Side-chain replacements in a nanobody against tubulin polymerization-promoting protein family member 3

Our target is tubulin polymerization-promoting protein family member 3, with this sequence: MAENSDITSLEDSFRKFAIYGDTKATGQEMTGKNWSKLCKDCKVNDGKAITGTDVDIVFSKVKAKSARVITYEEFTKALEELSAKRFKGKSKEEAYEAICKLVAGKEPVSAGITV

The starting nanobody, numbered sequentially rather than by an antibody scheme, is: EVQLVESGGGLVQPGRSLTLSCAASGFSVLTRPTGWYRQAPGKQRELVAAIFLTRTSYADSVKGRFTISRDNAKNSIYLQMNSLRPEDTALYYCAAYSYDYRGLYYWGQGTQVTVSS

This is the structural model for those sequences.
């Protein structure tokens, strides 16, 4: 395949948010809490086109039936679904690329510096 | 579960055209890099064409003759092969990038293309 540097940056962001606040997490799966935090910190949830309700609904839609977490593949499906609403008027490709740019290279916002 | 099913291979004369199809399930062809590889007898498998979002790429040997495309509604990718040459004879595989196992691909079973008079 062609080089996918945007994909690598998105995967790294997924892992950083997936492990946030949990020293035992492996980064392979993301909780609904950390998914919501990702959407807020990355401005996917902008409080206008996409709300916290939209974020919660899509998580429930893409996760496995009995799971409480999402995989990276399910995370990309969630971003695809939100992208159409977040970036109305763009093609599917442009909307997904735009939402990926919001998330790629980001990391969780922390409470602050410890002393 | 990820599945890739190729079709459209066959025997054709040099200079003719074929269209290969790959139907995907278990993932979206929009959000996952996908493409075509080929393997001739005694040769290593080589990339032919790839597509991701708005970007495409081609092996030098097929540029200008082959075109990859995607139909998001049918969750499928295609390879239009024009001006076929005997050196295009190979088993053609549909492939998709595996997010779960970085750098690995899911593969179809392949469809044979034979270009000979």
């Amino acid at each position: 395949m062609a080089e996918n540097s945007d994909i690598t940056s998105l995967e790294d962001s997924f892992r950083k948010f997936a492990i946030y606040g949990d020293t035992k997490a492996t980064g392979q799966e993301m909780t609904g809490k950390n998914w919501s935090k990702l959407c807020k910190d990355c401005k996917v949830n902008d409080g206008k086109a996409i709300t916290g309700t939209d974020v919660d609904i899509v998580f429930s839609k893409v996760k496995a039936k009995s799971a409480r977490v999402i995989t990276y593949e399910e995370f990309t499906k969630a971003l695809e679904e939100l992208s159409a609403k977040r970036f109305k008027g763009k093609s599917k490709e442009e909307a997904y690329e735009a939402i990926c740019k919001l998330v790629a290279g980001k990391e969780p916002v922390s409470a602050g510096i410890t002393v | 579960e990820v599945q890739l099913v190729e079709s459209g291979g066959g025997l054709v004369q040099p200079g003719r055209s074929l269209t290969l199809s790959c139907a995907a399930s278990g993932f979206s062809v929009l959000t996952r890099p996908t493409g075509w590889y080929r393997q001739a007898p005694g040769k290593q498998r080589e990339l032919v064409a790839a597509i991701f979002l708005t970007r495409t790429s081609y092996a030098d040997s097929v540029k200008g003759r082959f075109t990859i495309s995607r139909d998001n509604a049918k969750n499928s990718i295609y390879l239009q092969m024009n001006s076929l040459r005997p050196e295009d004879t190979a088993l053609y595989y549909c492939a998709a990038y595996s997010y779960d196992y970085r750098g690995l691909y899911y593969w179809g079973q392949g469809t044979q293309v034979t270009v000979s008079s």

All structures and outcomes here are computed, not measured, with each effect drawn from a comparison of predicted interfaces.

We begin with F52M in the binder's CDR2, where phenylalanine rests against the target's I7. The predicted outcome for engagement of the target is a loss. The variant has no reliable placement, and I suspect that a flexible methionine covers I7 less well than a flat ring does. The starting sequence remains our working design.

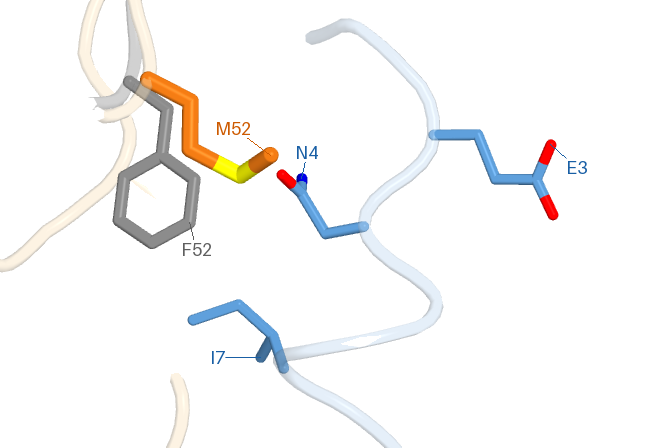
F52M is overlaid on the earlier pose near target E3, N4 and I7, with the old side chain gray, the new one orange and target residues blue. Each close-up shows one of several predicted models, with close polar atoms joined by dashes; the description keeps to bonds found in a majority of the models.

Next is T31G in CDR1, where threonine lies against the target's E80 and Y96. What this produces, in the prediction, is weaker binding. No dependable arrangement emerges. Glycine removes the side chain and loosens the backbone, and either could be responsible.

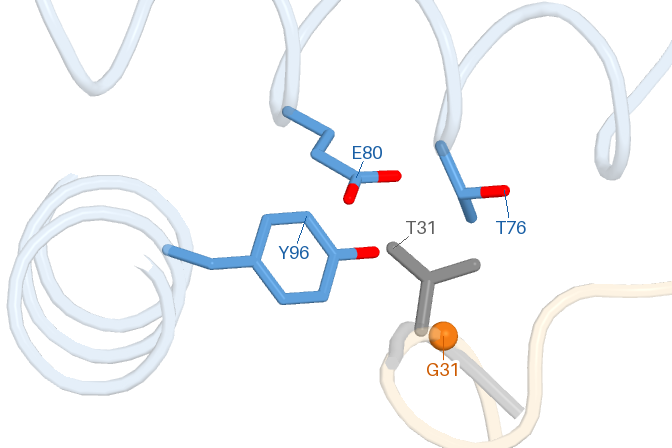
T31G is shown with target T76, E80 and Y96.

One position back, L30H replaces a leucine that touches the target's E80, K92 and E93. With histidine, the binder is predicted to bind less avidly. Its position on the target becomes uncertain. Charged side chains have nonpolar stems, and leucine probably fits against these better than a polar ring can.

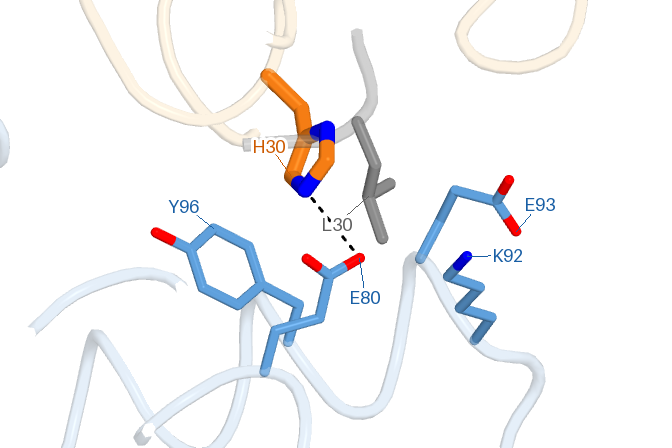
L30H is shown with target E80, K92, E93 and Y96.

In CDR3, Y99D replaces a tyrosine that meets the target's I7, E11 and Y72. This variant is expected to fall short of the working design in binding. It finds no settled fit, plausibly because it gives up a broad ring and brings a negative charge toward E11.

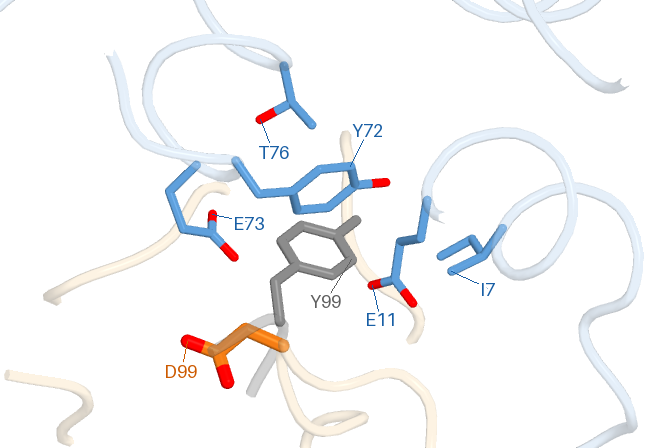
Y99D is shown with target I7, E11, Y72, E73 and T76.

Now consider R55W in CDR2, where arginine forms salt bridges with the target's D6 and E97. My guess, from the modelling, is that binding is about unchanged. The binder shifts, the tryptophan lies against target D6, K101 and A104, and binder T54 gains a hydrogen bond to K101. Meanwhile, binder L30 and T31 leave target E80, and binder R70 loses its salt bridge to target E93. Gains and losses seem to cancel, and the working design keeps its arginine.

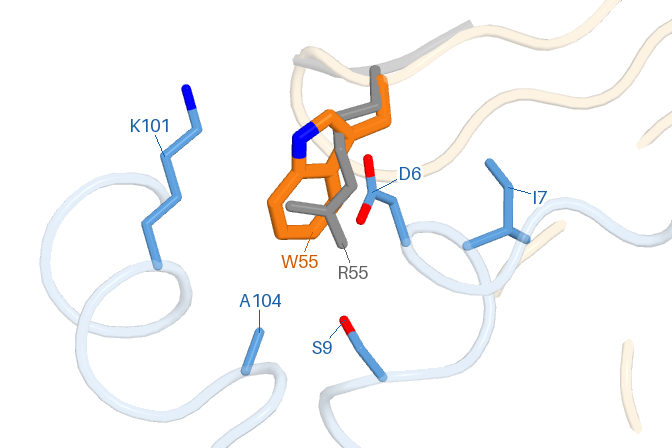
R55W is shown with target D6, I7, S9, K101 and A104, with the old binder laid onto the new pose.

Back in CDR3, Y97R replaces a tyrosine that leans on the target's I7. Following this replacement, the complex is predicted to be more stable. Arginine keeps the I7 contact and adds a salt bridge to target E11. Nearby, binder Y99 trades I7 for target F14 and a hydrogen bond to the backbone of target G27. Binder R102 loses its own bridge to E11 but escapes the like charge of target R15. Arginine probably suits position 97 because its stem can pack while its tip pairs with an acid. We carry Y97R forward.

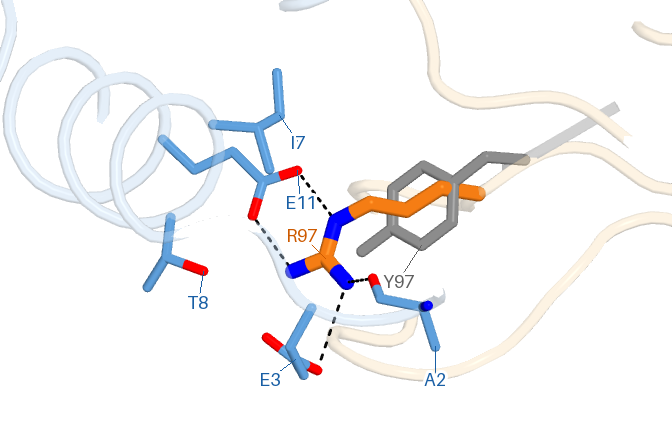
Y97R is shown with target A2, E3, I7, T8 and E11.

Further along CDR3, Y105S replaces a tyrosine that now only grazes the target's M1. The computed outcome for engagement is a loss. Serine makes no lasting contact with the target. So faint a lost contact explains little, though the ring may help support the loop in this version of the binder.

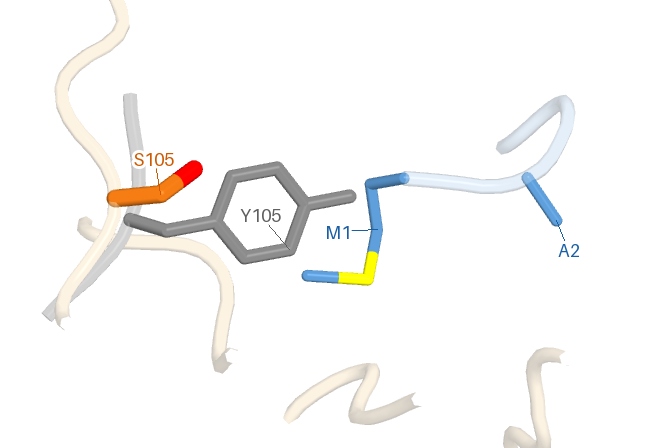
Y105S is shown with target M1 and A2.

Y99H returns us to the tyrosine that now touches the target's E11, F14, Q28 and Y72 and hydrogen-bonds to the backbone of its G27. What this produces is much weaker predicted binding. The binder cannot be placed with confidence. Histidine is aromatic, but probably too small to span that patch and reach the backbone.

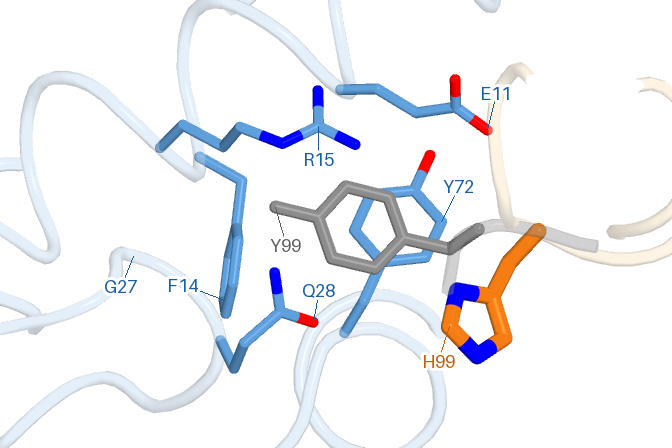
Y99H is shown with target E11, F14, R15, G27, Q28 and Y72.

G103F changes a CDR3 glycine that has no regular partner on the target. With phenylalanine, the prediction goes, the binder may well bind far less avidly. There is no trustworthy pose, and contacts do not explain the result. Perhaps the loop needs a turn that glycine allows, or has no room for a ring.

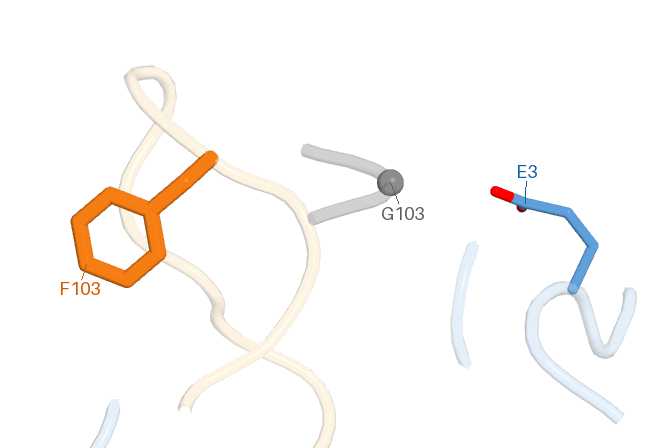
G103F is overlaid on the earlier pose near target E3.

Next door, R102P replaces an arginine that at this stage has no persistent target contact either. The variant is expected to fall far short of the working design. No clear binding arrangement appears. With no contact to lose, I would suspect the backbone, since proline restricts the shapes CDR3 can take.

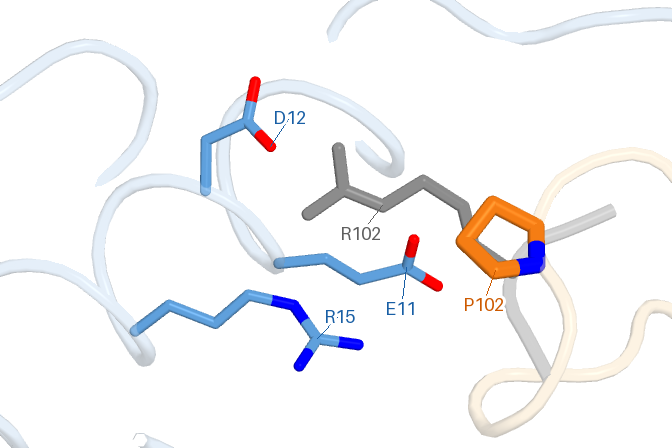
R102P is shown with target E11, D12 and R15.

In CDR1, T31P replaces the threonine, which now sits against the target's T76, E80 and Y96. My guess, following the computation, is that this weakens binding. The docking becomes doubtful. Proline removes both a hydroxyl and a backbone hydrogen-bond donor, and may bend the loop away from this surface.

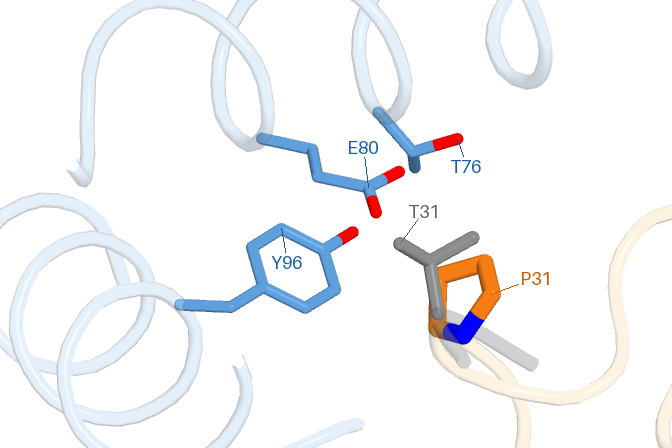
T31P is shown with target T76, E80 and Y96.

Y99M puts methionine in place of the CDR3 tyrosine that spans the target's E11, F14, Q28 and Y72 and bonds to its G27. Following this replacement, the modelled complex is far less stable. It has no well-defined geometry. Hydrophobic character alone seems insufficient here, and with aspartate and histidine also faring poorly, I infer that tyrosine's large ring, its hydroxyl or both matter.

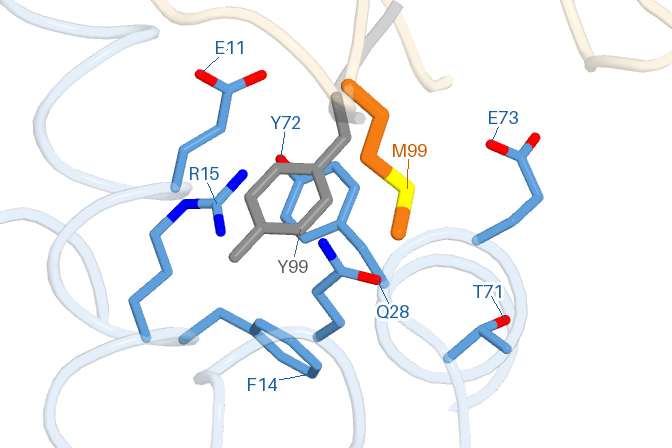
Y99M is shown with target E11, F14, R15, Q28, T71, Y72 and E73.

T31R puts arginine in place of the CDR1 threonine beside the target's T76, E80 and Y96. The predicted outcome for engagement is an improvement. Arginine keeps those neighbours and, on the target, also reaches K77, hydrogen-bonds to T76 and forms salt bridges with E73 and E80. There are costs: binder L30 leaves target E80, binder R55 loses its bridge to target D6, and binder R102 comes close to target R15 again. A long, positive side chain apparently repays these by engaging both acids, which neither glycine nor proline can do. T31R joins the working design.

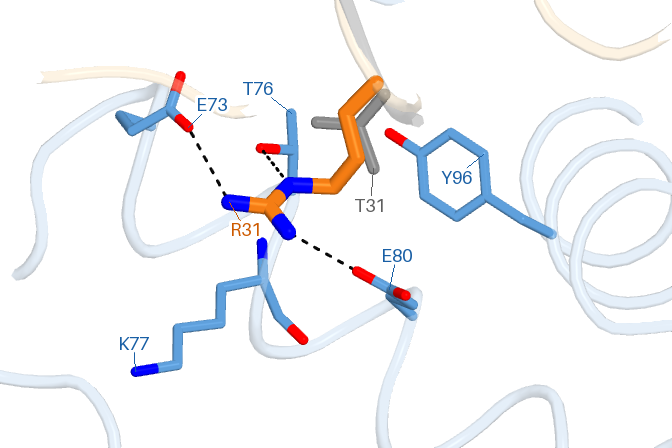
T31R is shown with target E73, T76, K77, E80 and Y96.

On this background we meet Y105S again, with the CDR3 tyrosine now resting against the target's M1. What it produces here is tighter predicted binding. Serine still holds no steady contact, but binder L104 takes up M1, and binder R102 settles against target E11 and forms a salt bridge with it. Removing the ring probably lets the loop rearrange. The two backgrounds differ only by T31R, so a replacement in one loop appears able to reverse the effect of a replacement in another. We carry Y105S forward.

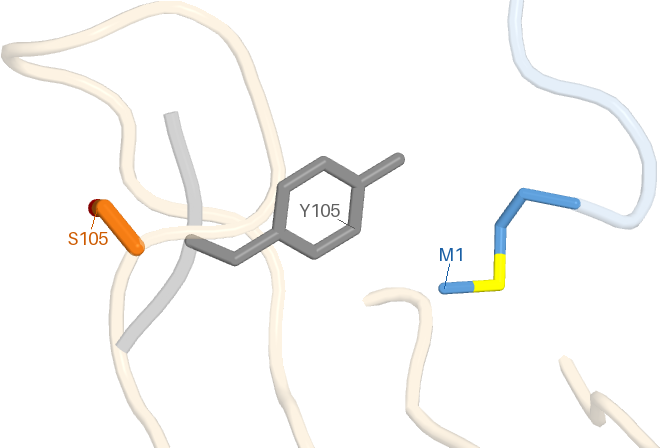
Y105S is shown with target M1.

R31D replaces the CDR1 arginine that bridges the target's E73 and E80 and contacts its T76, K77 and Y96. With aspartate, the modelled binder may well bind far less avidly. No convincing complex forms. A short acid cannot make those bridges and is probably repelled by both glutamates, which supports a role for positive charge here.

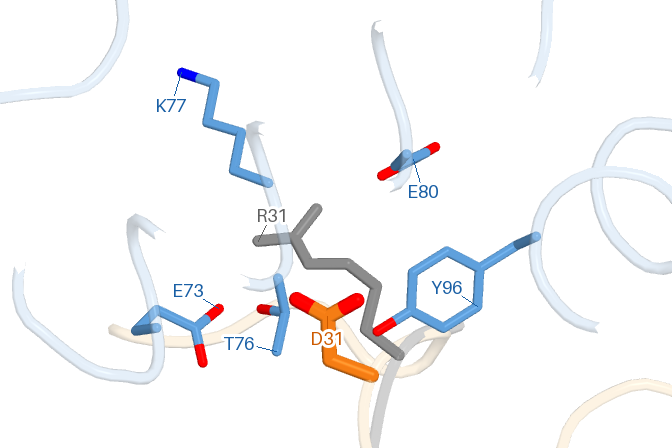
R31D is overlaid on the earlier pose near target E73, T76, K77, E80 and Y96.

Also in CDR1, S28N replaces a serine whose backbone hydrogen-bonds to the target's E73. The variant is expected to fall short of the working design. Asparagine only brushes target E73 and E80, and the hydrogen bond is gone. The larger side chain may nudge the backbone out of position.

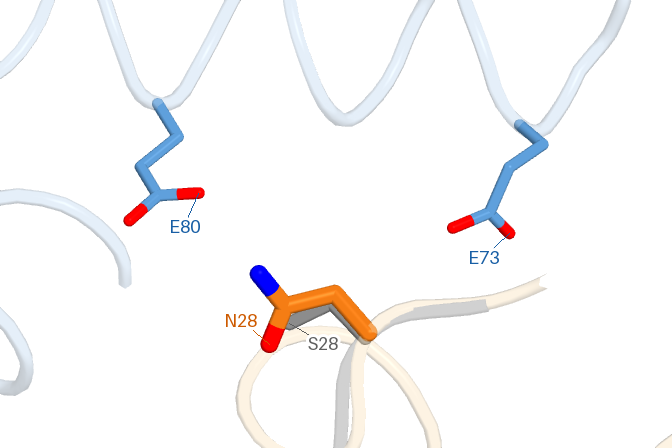
S28N is shown with target E73 and E80.

L30V shortens the CDR1 leucine that lies along the target's K92 and E93. My guess, on the computed evidence, is that this greatly weakens binding. Valine makes only glancing contact with target E80 and E93. Taken with histidine, this suggests that the position needs leucine's reach and shape as well as a nonpolar surface.

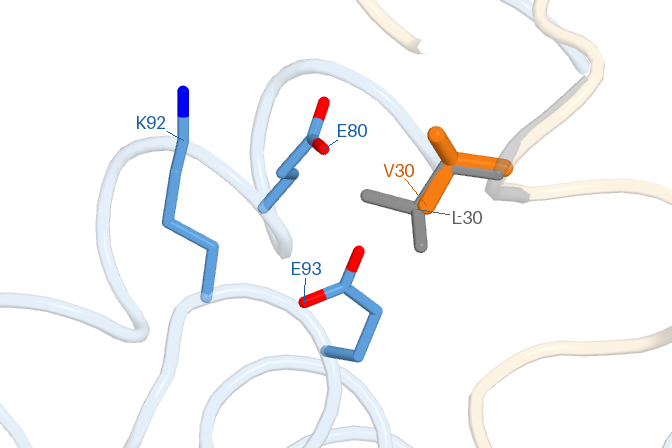
L30V is shown with target E80, K92 and E93.

In CDR3, R97P replaces the arginine that touches the target's I7, hydrogen-bonds to its T8 and pairs with its E11. Following this replacement, the complex is predicted to be far less stable. The binder has no assured position. Proline cannot supply those polar interactions and may also distort the loop, and we cannot separate the two effects.

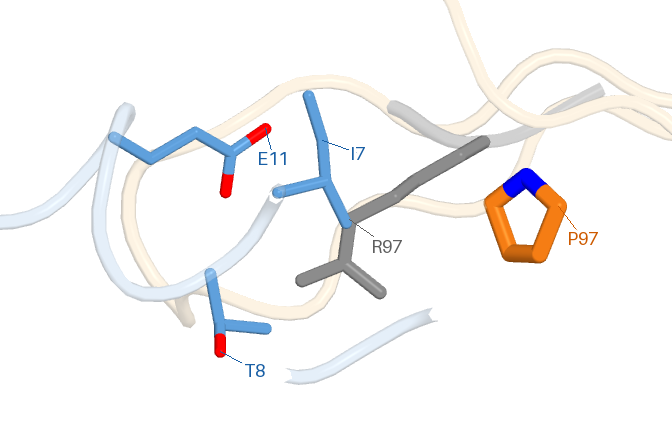
R97P is shown with target I7, T8 and E11.

The best design overall is therefore T31R/Y97R/Y105S, which has a confidently modelled interface and is predicted to bind far better than the start: EVQLVESGGGLVQPGRSLTLSCAASGFSVLRRPTGWYRQAPGKQRELVAAIFLTRTSYADSVKGRFTISRDNAKNSIYLQMNSLRPEDTALYYCAARSYDYRGLSYWGQGTQVTVSS

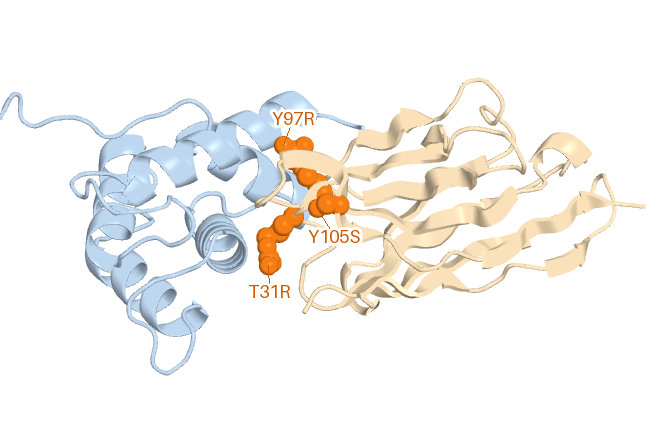
The final complex shows the target in pale blue and the binder in pale orange, with the side chains of T31R/Y97R/Y105S as orange spheres.

So what does this target want from a binder? The predictions favor long, positive side chains that pack against its helices while reaching their acids: arginine at binder position 31 for target E73 and E80, and at 97 for target I7 and E11. Binder R32, R55, R70 and R102 supply further salt bridges, though 55 also tolerates tryptophan. Alongside the charges, the predictions favor well-fitted packing residues on the binder: tyrosine at 99 for target F14, Y72 and G27, phenylalanine at 52 for target I7, and leucine at 30 for target K92 and E93. Serine is preferred to asparagine at binder position 28, while serine at 105 helps only in the background containing R31.

On the binder, the predictions argue against aspartate at 31 or 99, glycine at 31, smaller side chains at 30 or 99, proline at 31, 97 or 102, and a bulky ring in place of G103. They also favor caution with loop residues that make no target contact, since these may hold their neighbours in place.